# Mutating a minibinder against a MarR family regulator

The surface covered by this binder had two kinds of chemistry: a stretch rich in lysine and arginine, and a hydrophobic patch bordered by acidic side chains. It belonged to a DNA-binding MarR family transcriptional regulator from Herbaspirillum. Every structure here, and every effect on binding, was predicted by computation rather than measured.

The target sequence: MKKQIDNVNQLDVASAVFESIHTVMHLYRSQQLAAVRAGEQGITHMESRVLSFFSHRQGSTLSDLVQHSGRDKAQMTRLIRRLRDDGFLEAQEDALDRRNIRLQLSPAGALLHRQIKESAAPVLQAAIKGLSAEQSRELVALLTIVKDNLER

The starting minibinder, 94 residues long: GEEEEEDEEELAELDEGLTEEQRELIRKREKVFQEVVDEVEKNGGNKELSRYLIMLAVIFTRAARRDPENFPKIYEKYIEILEELLEEVKEESQ

Modelled complex:
């Protein structure tokens, strides 16, 4: 009986952690979008996320993006096409495999991503207001454990 | 499966129509664009100039895709604008 109660408490805590993560990300995305629109970049939240993905994962494919995002492949294809049409994303020249086109940010895409990050910096500063540097590092470490568990 | 393969082939089709001349112009544009960015950052950054560079990228990239017959002329103009801007940024930093 005690073990079963402890297992239920652990599941409740895990649910609360994920509900908190979801809420924080929802609020951040809403405020980041407002900051990006104030910067007059003319880019959607999802396009911004796609730019960020390729900024950290140069040479990735559509399949990599779909797996990372967990979103509909047709939607991701349209976002990639749009970003390529606008000159922010490009195929690597040595990627001749039609089923595994490797993509990277163009110089303009990298500049846009950098500007989006700069516009979002005040949001990030406000979000962690009241946390010490040690508390912030601990939070990152704890979230990294969760991330690593989900990636296994 | 087969639906996923069609999406990836659709993305590959964006590059199949490019001639080697067009690919060389794209590479030259990328080099000059990066030189402008590097020079601006060397001088402490400039948000208005960065927005202008991004706008140029959208305008010229879309124009060239919509008008493939004039792709070389469009990209040559794009490169000229970037080269002039590079010289202006260098002079302002002197």
């Amino acid at each position: 009986m005690k073990k079963q109660i402890d297992n239920v408490n652990q599941l409740d805590v895990a649910s609360a952690v994920f509900e908190s993560i979801h809420t924080v990300m929802h609020l951040y995305r809403s405020q980041q979008l407002a900051a990006v629109r104030a910067g007059e970049q003319g880019i959607t939240h999802m396009e911004s996320r796609v730019l960020s993905f390729f900024s950290h994962r140069q040479g990735s494919t559509l399949s990599d993006l779909v797996q990372h995002s967990g979103r509909d492949k047709a939607q991701m294809t349209r976002l990639i096409r749009r970003l390529r049409d606008d000159g922010f994303l490009e195929a690597q020249e040595d990627a001749l495999d039609r089923r595994n086109i490797r993509l990277q940010l163009s110089p303009a895409g990298a500049l846009l991503h950098r500007q989006i990050k700069e516009s979002a910096a005040p949001v990030l500063q406000a979000a962690i207001k009241g946390l010490s540097a040690e508390q912030s590092r601990e939070l990152v470490a704890l979230l990294t454990i969760v991330k690593d568990n989900l990636e296994r | 499966g087969e639906e996923e393969e069609e999406d990836e082939e659709e993305l590959a089709e964006l590059d199949e129509g490019l001639t080697e001349e067009q690919r060389e112009l794209i590479r030259k544009r990328e080099k000059v664009f990066q030189e402008v960015v590097d020079e601006v950052e060397k001088n402490g950054g400039n948000k208005e100039l960065s927005r202008y560079l991004i706008m140029l990228a959208v305008i010229f990239t879309r124009a060239a895709r919509r008008d493939p017959e004039n792709f070389p002329k469009i990209y040559e103009k794009y490169i000229e604008i970037l080269e002039e801007l590079l010289e202006e940024v260098k002079e302002e930093s002197q």

The binder's acidic first helix lay along the target's Lys73, Arg81 and Arg84. Its second and third helices covered the target's Phe88, Pro107, Leu111 and Leu112, and reached Asp85 and Asp86 beside them. Each mutant was made from the best binder so far, the incumbent, and compared with it.

1. The first mutant had asparagine in place of Leu14, serine in place of Gln34 and valine in place of Ala57, and the calculation disfavored it. Leu14 had rested against the target's Arg84, whereas asparagine found no lasting partner. Valine gained contact with the target's Gly87 and Ala108, and position 34 stayed peripheral. Losing a nonpolar neighbor for the arginine's stem may have hurt, although no mutation was tested alone.

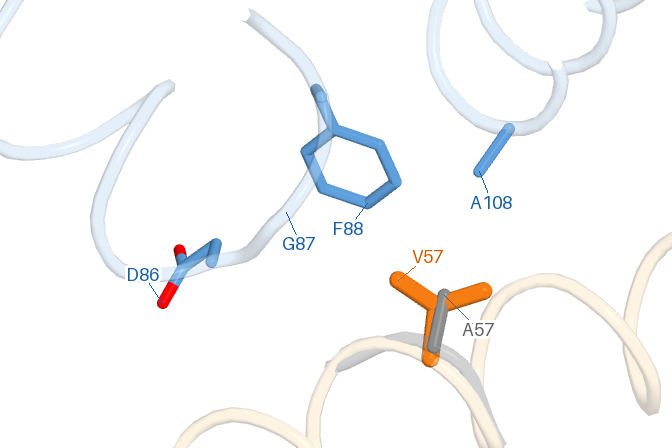
Valine in place of Ala57 near target Asp86, Gly87 and Ala108, with the old side chain gray, the new one orange and target residues blue. Each close-up shows one of several predicted models, with close polar atoms joined by dashes; only those that persist from model to model count as bonds in the text.

2. Leucine in place of Glu4, lysine in place of Glu5 and alanine in place of Glu10 left the prediction about level. Position 4 let go of the target's Lys73, position 10 lost its salt bridge to the target's Arg81, and position 5 remained unengaged. Those contacts seemed dispensable, but with no gain the starting design stayed the incumbent.

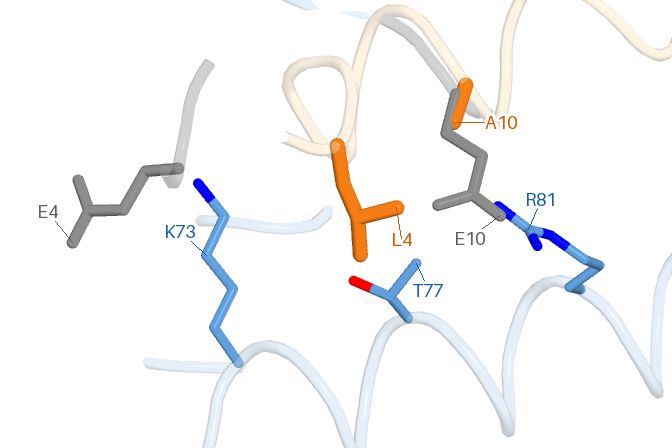
Alanine in place of Glu10 and leucine in place of Glu4, with target Lys73, Thr77 and Arg81.

3. Next came tyrosine in place of Glu5, aspartate in place of Glu16 and aspartate in place of Val58, a combination that was disfavored. Val58 had fitted against the target's Asp86 and Phe88. Aspartate gave up that packing and set one negative charge beside another, a plausible cause of the decline. Position 16 switched its salt bridge from the target's Arg98 to Arg84, while the tyrosine made no stable contact.

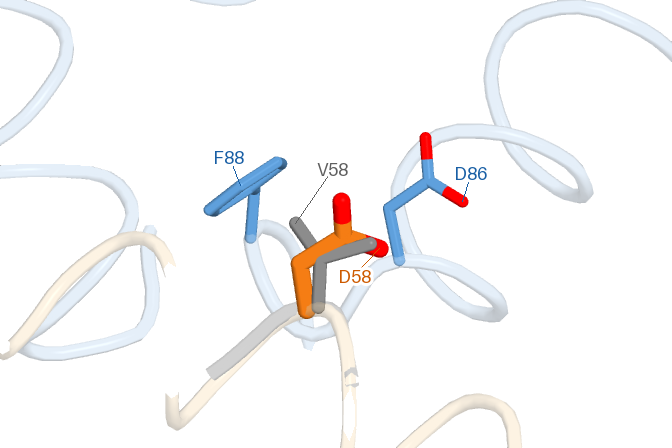
Aspartate in place of Val58, beside target Asp86 and Phe88.

4. With threonine in place of Ile54 and glutamine in place of Arg62, the mutant was disfavored by the calculation. Threonine still met the target's Phe88, Leu111 and Leu112, but no longer Gln115, and offered less nonpolar surface. Glutamine turned a salt bridge with the target's Asp86 into a hydrogen bond. Either change could have outweighed the contacts gained elsewhere.

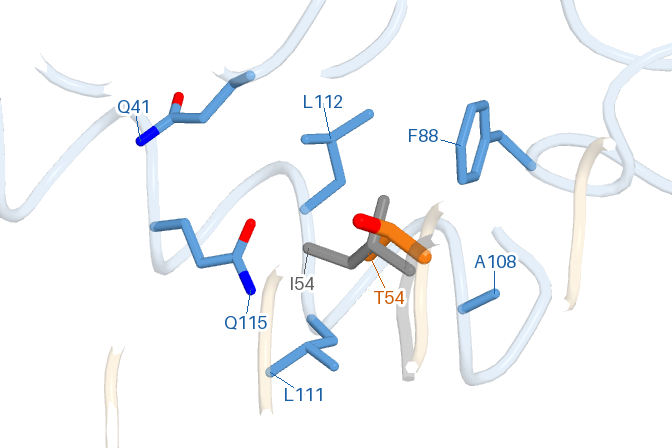
Threonine in place of Ile54, among target Phe88, Leu111, Leu112 and Gln115.

5. Arginine in place of Glu8, histidine in place of Gln34 and asparagine in place of Arg65 were together disfavored. Glu8 had hydrogen bonded to the target's Ser63 and paired with its Lys73; arginine, bringing positive charge to a positive surface, did neither. Asparagine lost the salt bridge to the target's Asp85. Histidine settled against the target's Pro107, apparently too little to compensate.

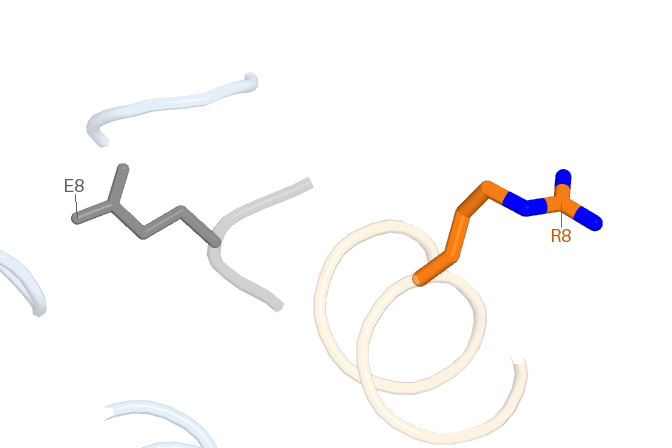
Arginine in place of Glu8, with the old binder laid onto the new pose and no target residue near enough to draw.

6. This mutant carried tyrosine in place of Asp15 and isoleucine in place of Phe33. The calculation strongly disfavored it. Tyrosine spread across the target's Arg84, Glu90, Ala91, Ile101 and Leu103, but the salt bridge to Arg84 was gone. Isoleucine kept the target's Pro107 while losing Ala108 and Leu111, which the ring had reached. The tyrosine's wider contact seemed a poor trade for a charge pair and a well-fitted ring.

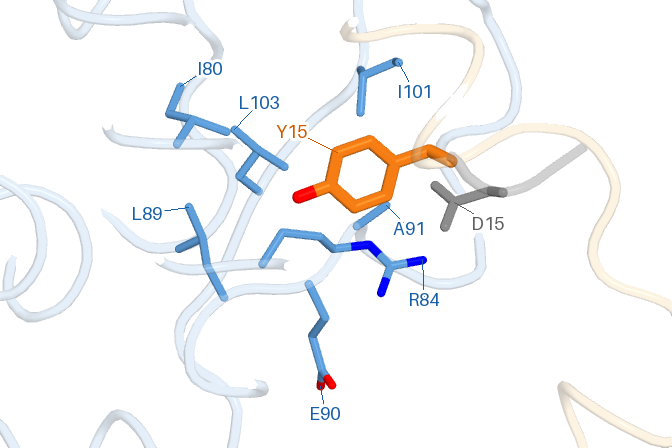
Tyrosine in place of Asp15, with target Arg84, Glu90, Ala91, Ile101 and Leu103.

7. The same positions then took glycine in place of Asp15 and tyrosine in place of Phe33, and the result was disfavored. Glycine could not pair with the target's Arg84, and tyrosine met the target's Pro107 and Ala108 but missed Leu111. Both mutants at these positions thus lost the same salt bridge and the same leucine contact, so their contributions could not be separated.

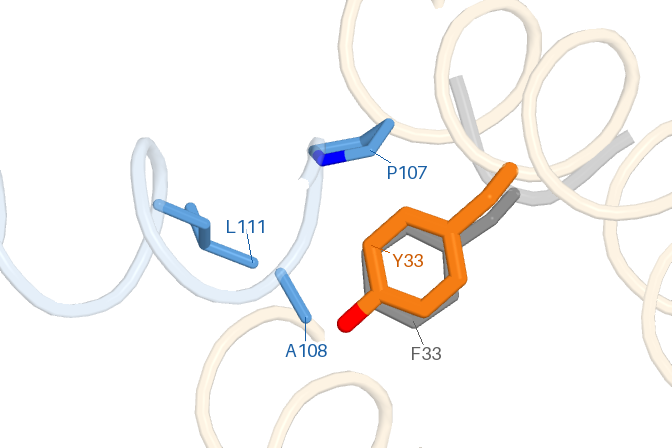
Tyrosine in place of Phe33, near target Pro107, Ala108 and Leu111.

8. Asparagine in place of Glu5, tyrosine in place of Leu53 and leucine in place of Arg65 made a heavily disfavored mutant. It could not be placed reliably on the target, so its contacts were unknown. In the incumbent, Leu53 had touched the target's Leu111, and Arg65 had paired with the target's Asp85. Crowding at the first site or lost charge at the second remained conjecture.

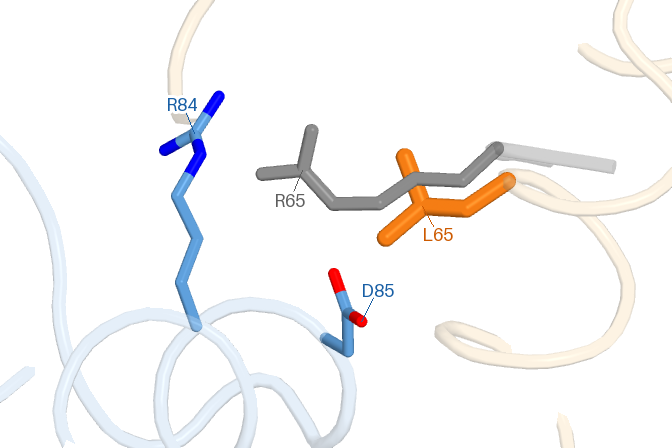
Leucine in place of Arg65, with target Arg84 and Asp85.

9. Given aspartate in place of Glu8 and alanine in place of Glu10, the calculation showed no real preference, and the incumbent stayed. The shorter acid kept the salt bridge to the target's Lys73, losing the hydrogen bond to its Ser63 but meeting its Arg99. Alanine again removed the pairing with the target's Arg81, further evidence that this bridge contributed little.

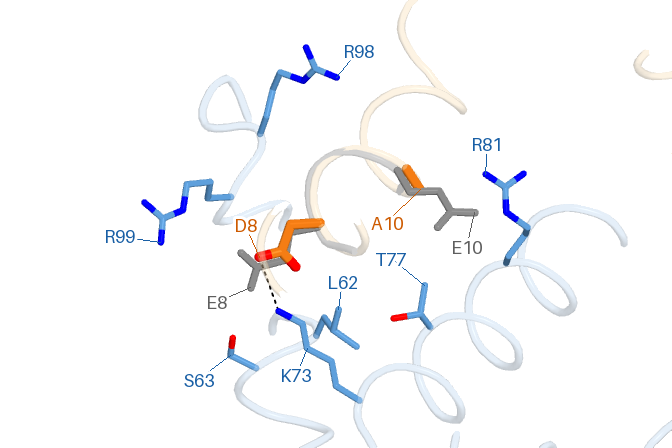
Aspartate in place of Glu8 and alanine in place of Glu10, with target Ser63, Lys73, Arg81 and Arg99.

10. Aspartate in place of Glu8 returned, now with tyrosine in place of Val37, and the pair was disfavored. Aspartate still bridged to the target's Lys73. Where valine had only grazed the target's Leu111 and Arg114, tyrosine pressed on the former and hydrogen bonded to the latter. The previous mutant cast suspicion on the tyrosine, but its contacts did not explain the decline.

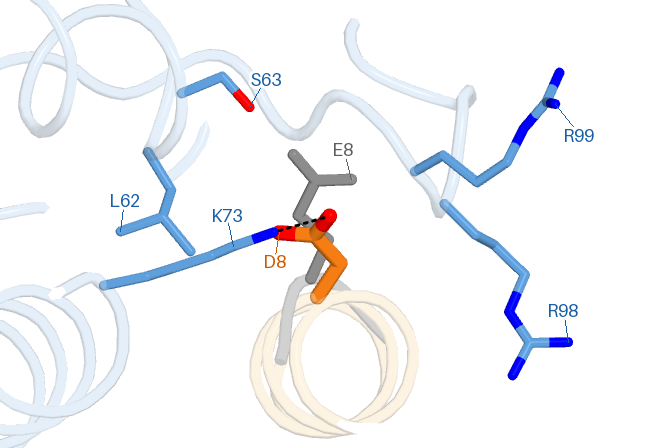
Aspartate in place of Glu8, near target Ser63, Lys73 and Arg99.

11. Glutamate in place of Arg51, together with phenylalanine in place of Ile54, was strongly disfavored. Glutamate leaned on the target's Gly39, and phenylalanine kept all of isoleucine's partners. However, the binder's Ser50 and Leu53 both came away from the target's Leu111. One reading was that the bulkier ring pushed its neighbors off the patch, though the charge reversal could also have contributed.

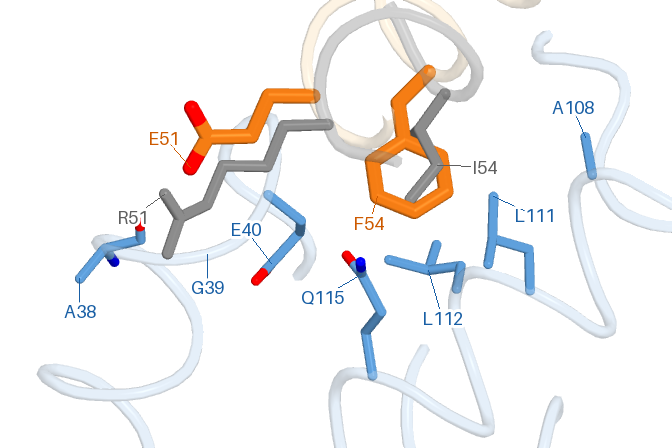
Phenylalanine in place of Ile54 and glutamate in place of Arg51, with target Gly39, Leu111, Leu112 and Gln115.

12. Leucine in place of Glu9, lysine in place of Glu10 and alanine in place of Arg62 followed, and the calculation disfavored them. Position 9 stayed marginal, while position 10 exchanged its salt bridge with the target's Arg81 for a backbone hydrogen bond. Alanine abolished the bridge to the target's Asp86, also lost in the fourth mutant. That suggested a role for Arg62, although a less acidic first helix might have mattered too.

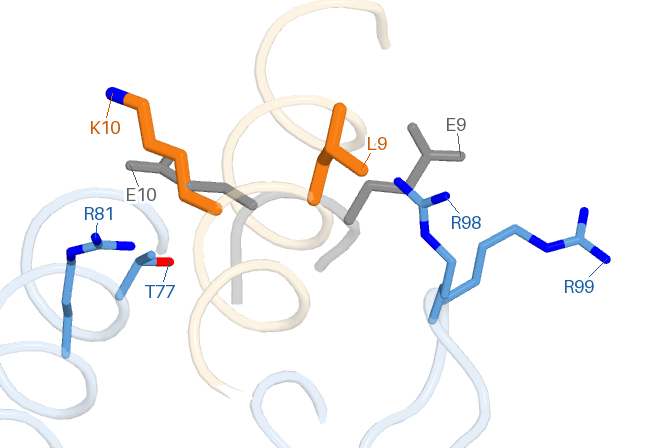
Lysine in place of Glu10 and leucine in place of Glu9, with target Thr77, Arg81, Arg98 and Arg99.

13. Histidine in place of Arg27 and aspartate in place of Ala57 were neither favored nor disfavored, and were not kept. Histidine stayed against the target's Glu93, with a hydrogen bond replacing the salt bridge, and aspartate rested on the target's Ala108. A neutral polar partner may have been enough for that glutamate.

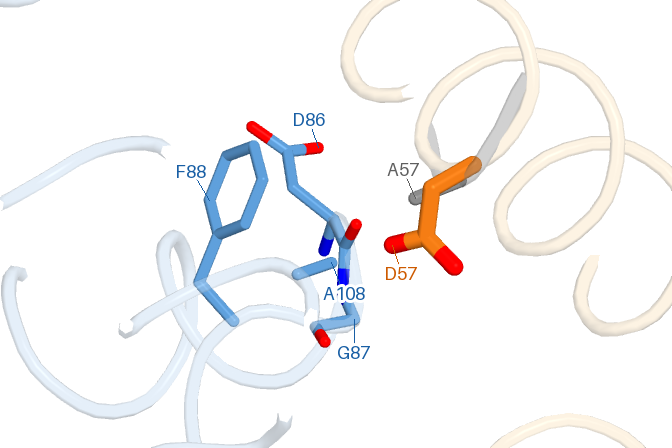
Aspartate in place of Ala57, near target Asp86, Gly87, Phe88 and Ala108.

14. A mutant with alanine in place of Glu10, methionine in place of Leu14 and proline in place of Glu30 was sharply disfavored. No trustworthy arrangement of the complex emerged. The alanine had been tolerated before, and methionine resembles leucine. Proline, which cannot donate a backbone hydrogen bond, was the likeliest culprit, since it fell within the second helix where Glu30 had met the target's Pro107.

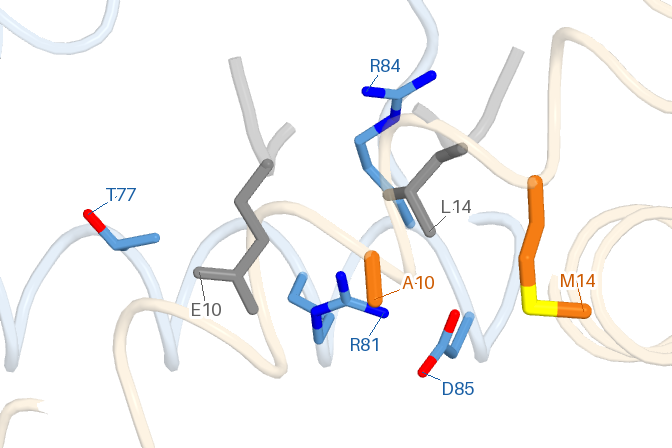
Methionine in place of Leu14 and alanine in place of Glu10, laid onto the earlier design's pose, with target Thr77, Arg81 and Arg84.

15. With asparagine in place of Glu8 and asparagine in place of Ser50, the mutant was favored by the calculation and became the incumbent. Position 8 left the target's Ser63 and Lys73 to lie against Arg99 and hydrogen bond to its backbone. Position 50 kept the target's Leu111 and Gln115. The binder's Asp7 and Glu41 also gained contact with the target's Lys73 and Arg114, respectively. An amide can both donate and accept hydrogen bonds, which may have suited the target's loop, but neither asparagine could be credited alone.

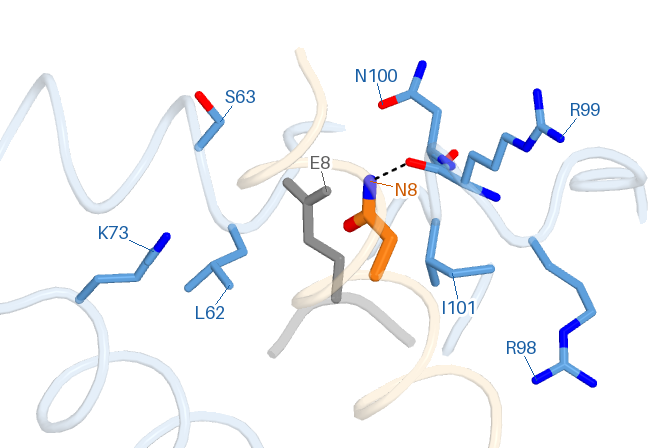
Asparagine in place of Glu8, with target Ser63, Lys73, Arg98 and Arg99.

16. Onto that design went methionine in place of Leu14, asparagine in place of Glu30 and serine in place of Thr61. The calculation favored the set, and all were carried forward. Methionine preserved contact with the target's Arg81 and Arg84, while serine loosened contact with its Asp86 and Gly87. Glu30 had sat near the target's like-charged Glu90; asparagine hydrogen bonded to it, and the binder's Arg29 now paired with it too. Relief of that repulsion was a plausible explanation, even though the binder's Glu5 lost a bridge to the target's Arg99.

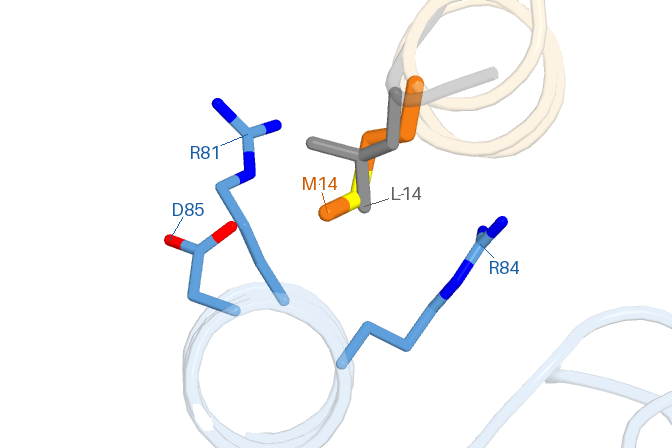
Methionine in place of Leu14, beside target Arg81, Arg84 and Asp85.

17. Aspartate in place of Arg51, asparagine in place of Ala57 and lysine in place of Glu69 made little difference to the calculation, so the incumbent remained. Aspartate hydrogen bonded to the target's Gln41 and Gln115, and asparagine to the backbone of its Asp86 and Gly87. The lysine, in a loop, found no steady partner. Loss of the bridge between the binder's Arg29 and the target's Glu90 may have offset the gains.

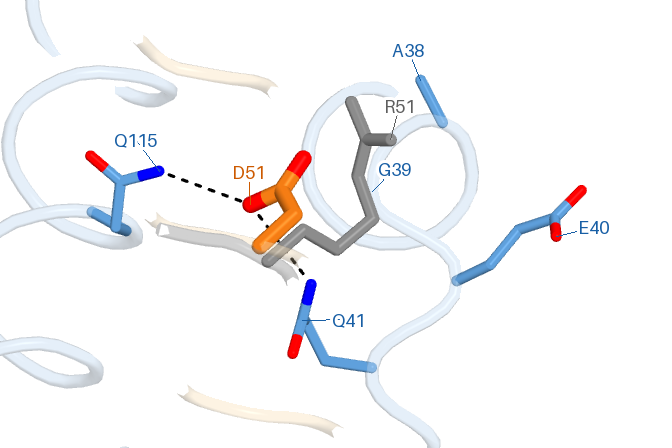
Aspartate in place of Arg51, near target Gly39, Glu40, Gln41 and Gln115.

The best design overall was the sixteenth mutant, which differed from the start by carrying Asn8, Met14, Asn30, Asn50 and Ser61. It was favored over the starting design, and its interface was predicted with confidence.

Its sequence: GEEEEEDNEELAEMDEGLTEEQRELIRKRNKVFQEVVDEVEKNGGNKELNRYLIMLAVIFSRAARRDPENFPKIYEKYIEILEELLEEVKEESQ

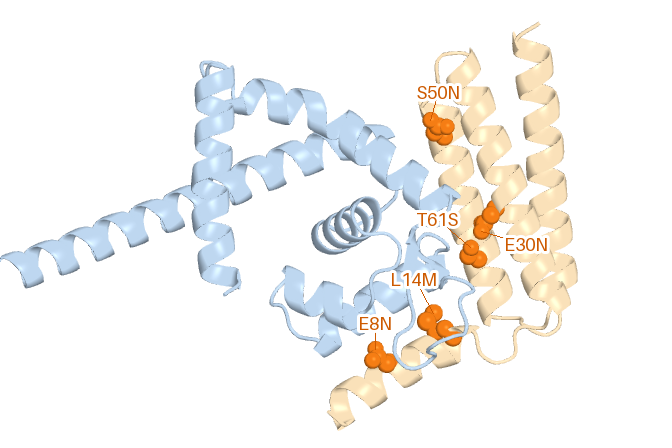
The whole final complex, with the target pale blue, the binder pale orange and side chains that differ from the start as orange spheres.

So what did this target want? Along its basic stretch, the predictions favored a binder with nonpolar Leu11 and leucine or methionine at position 14, flanked by acids, with Asp15 facing the target's Arg84. The binder's Glu4 and Glu10 appeared replaceable. On the hydrophobic patch, the favored designs kept the ring of Phe33 and the aliphatic Leu53, Ile54 and Val58, while Arg62 and Arg65 answered the target's Asp86 and Asp85. They also carried neutral amides at positions 8, 30 and 50, facing the target's Arg99, Glu90 and Gln115.

The predictions argued against matching a nearby target charge, resizing the side chains on the hydrophobic patch, removing the bridges to the target's Arg84, Asp85 and Asp86, or putting proline in the second helix. Because mutations always came in groups, each of these preferences remained an inference, and added contacts alone did not guarantee better predicted binding.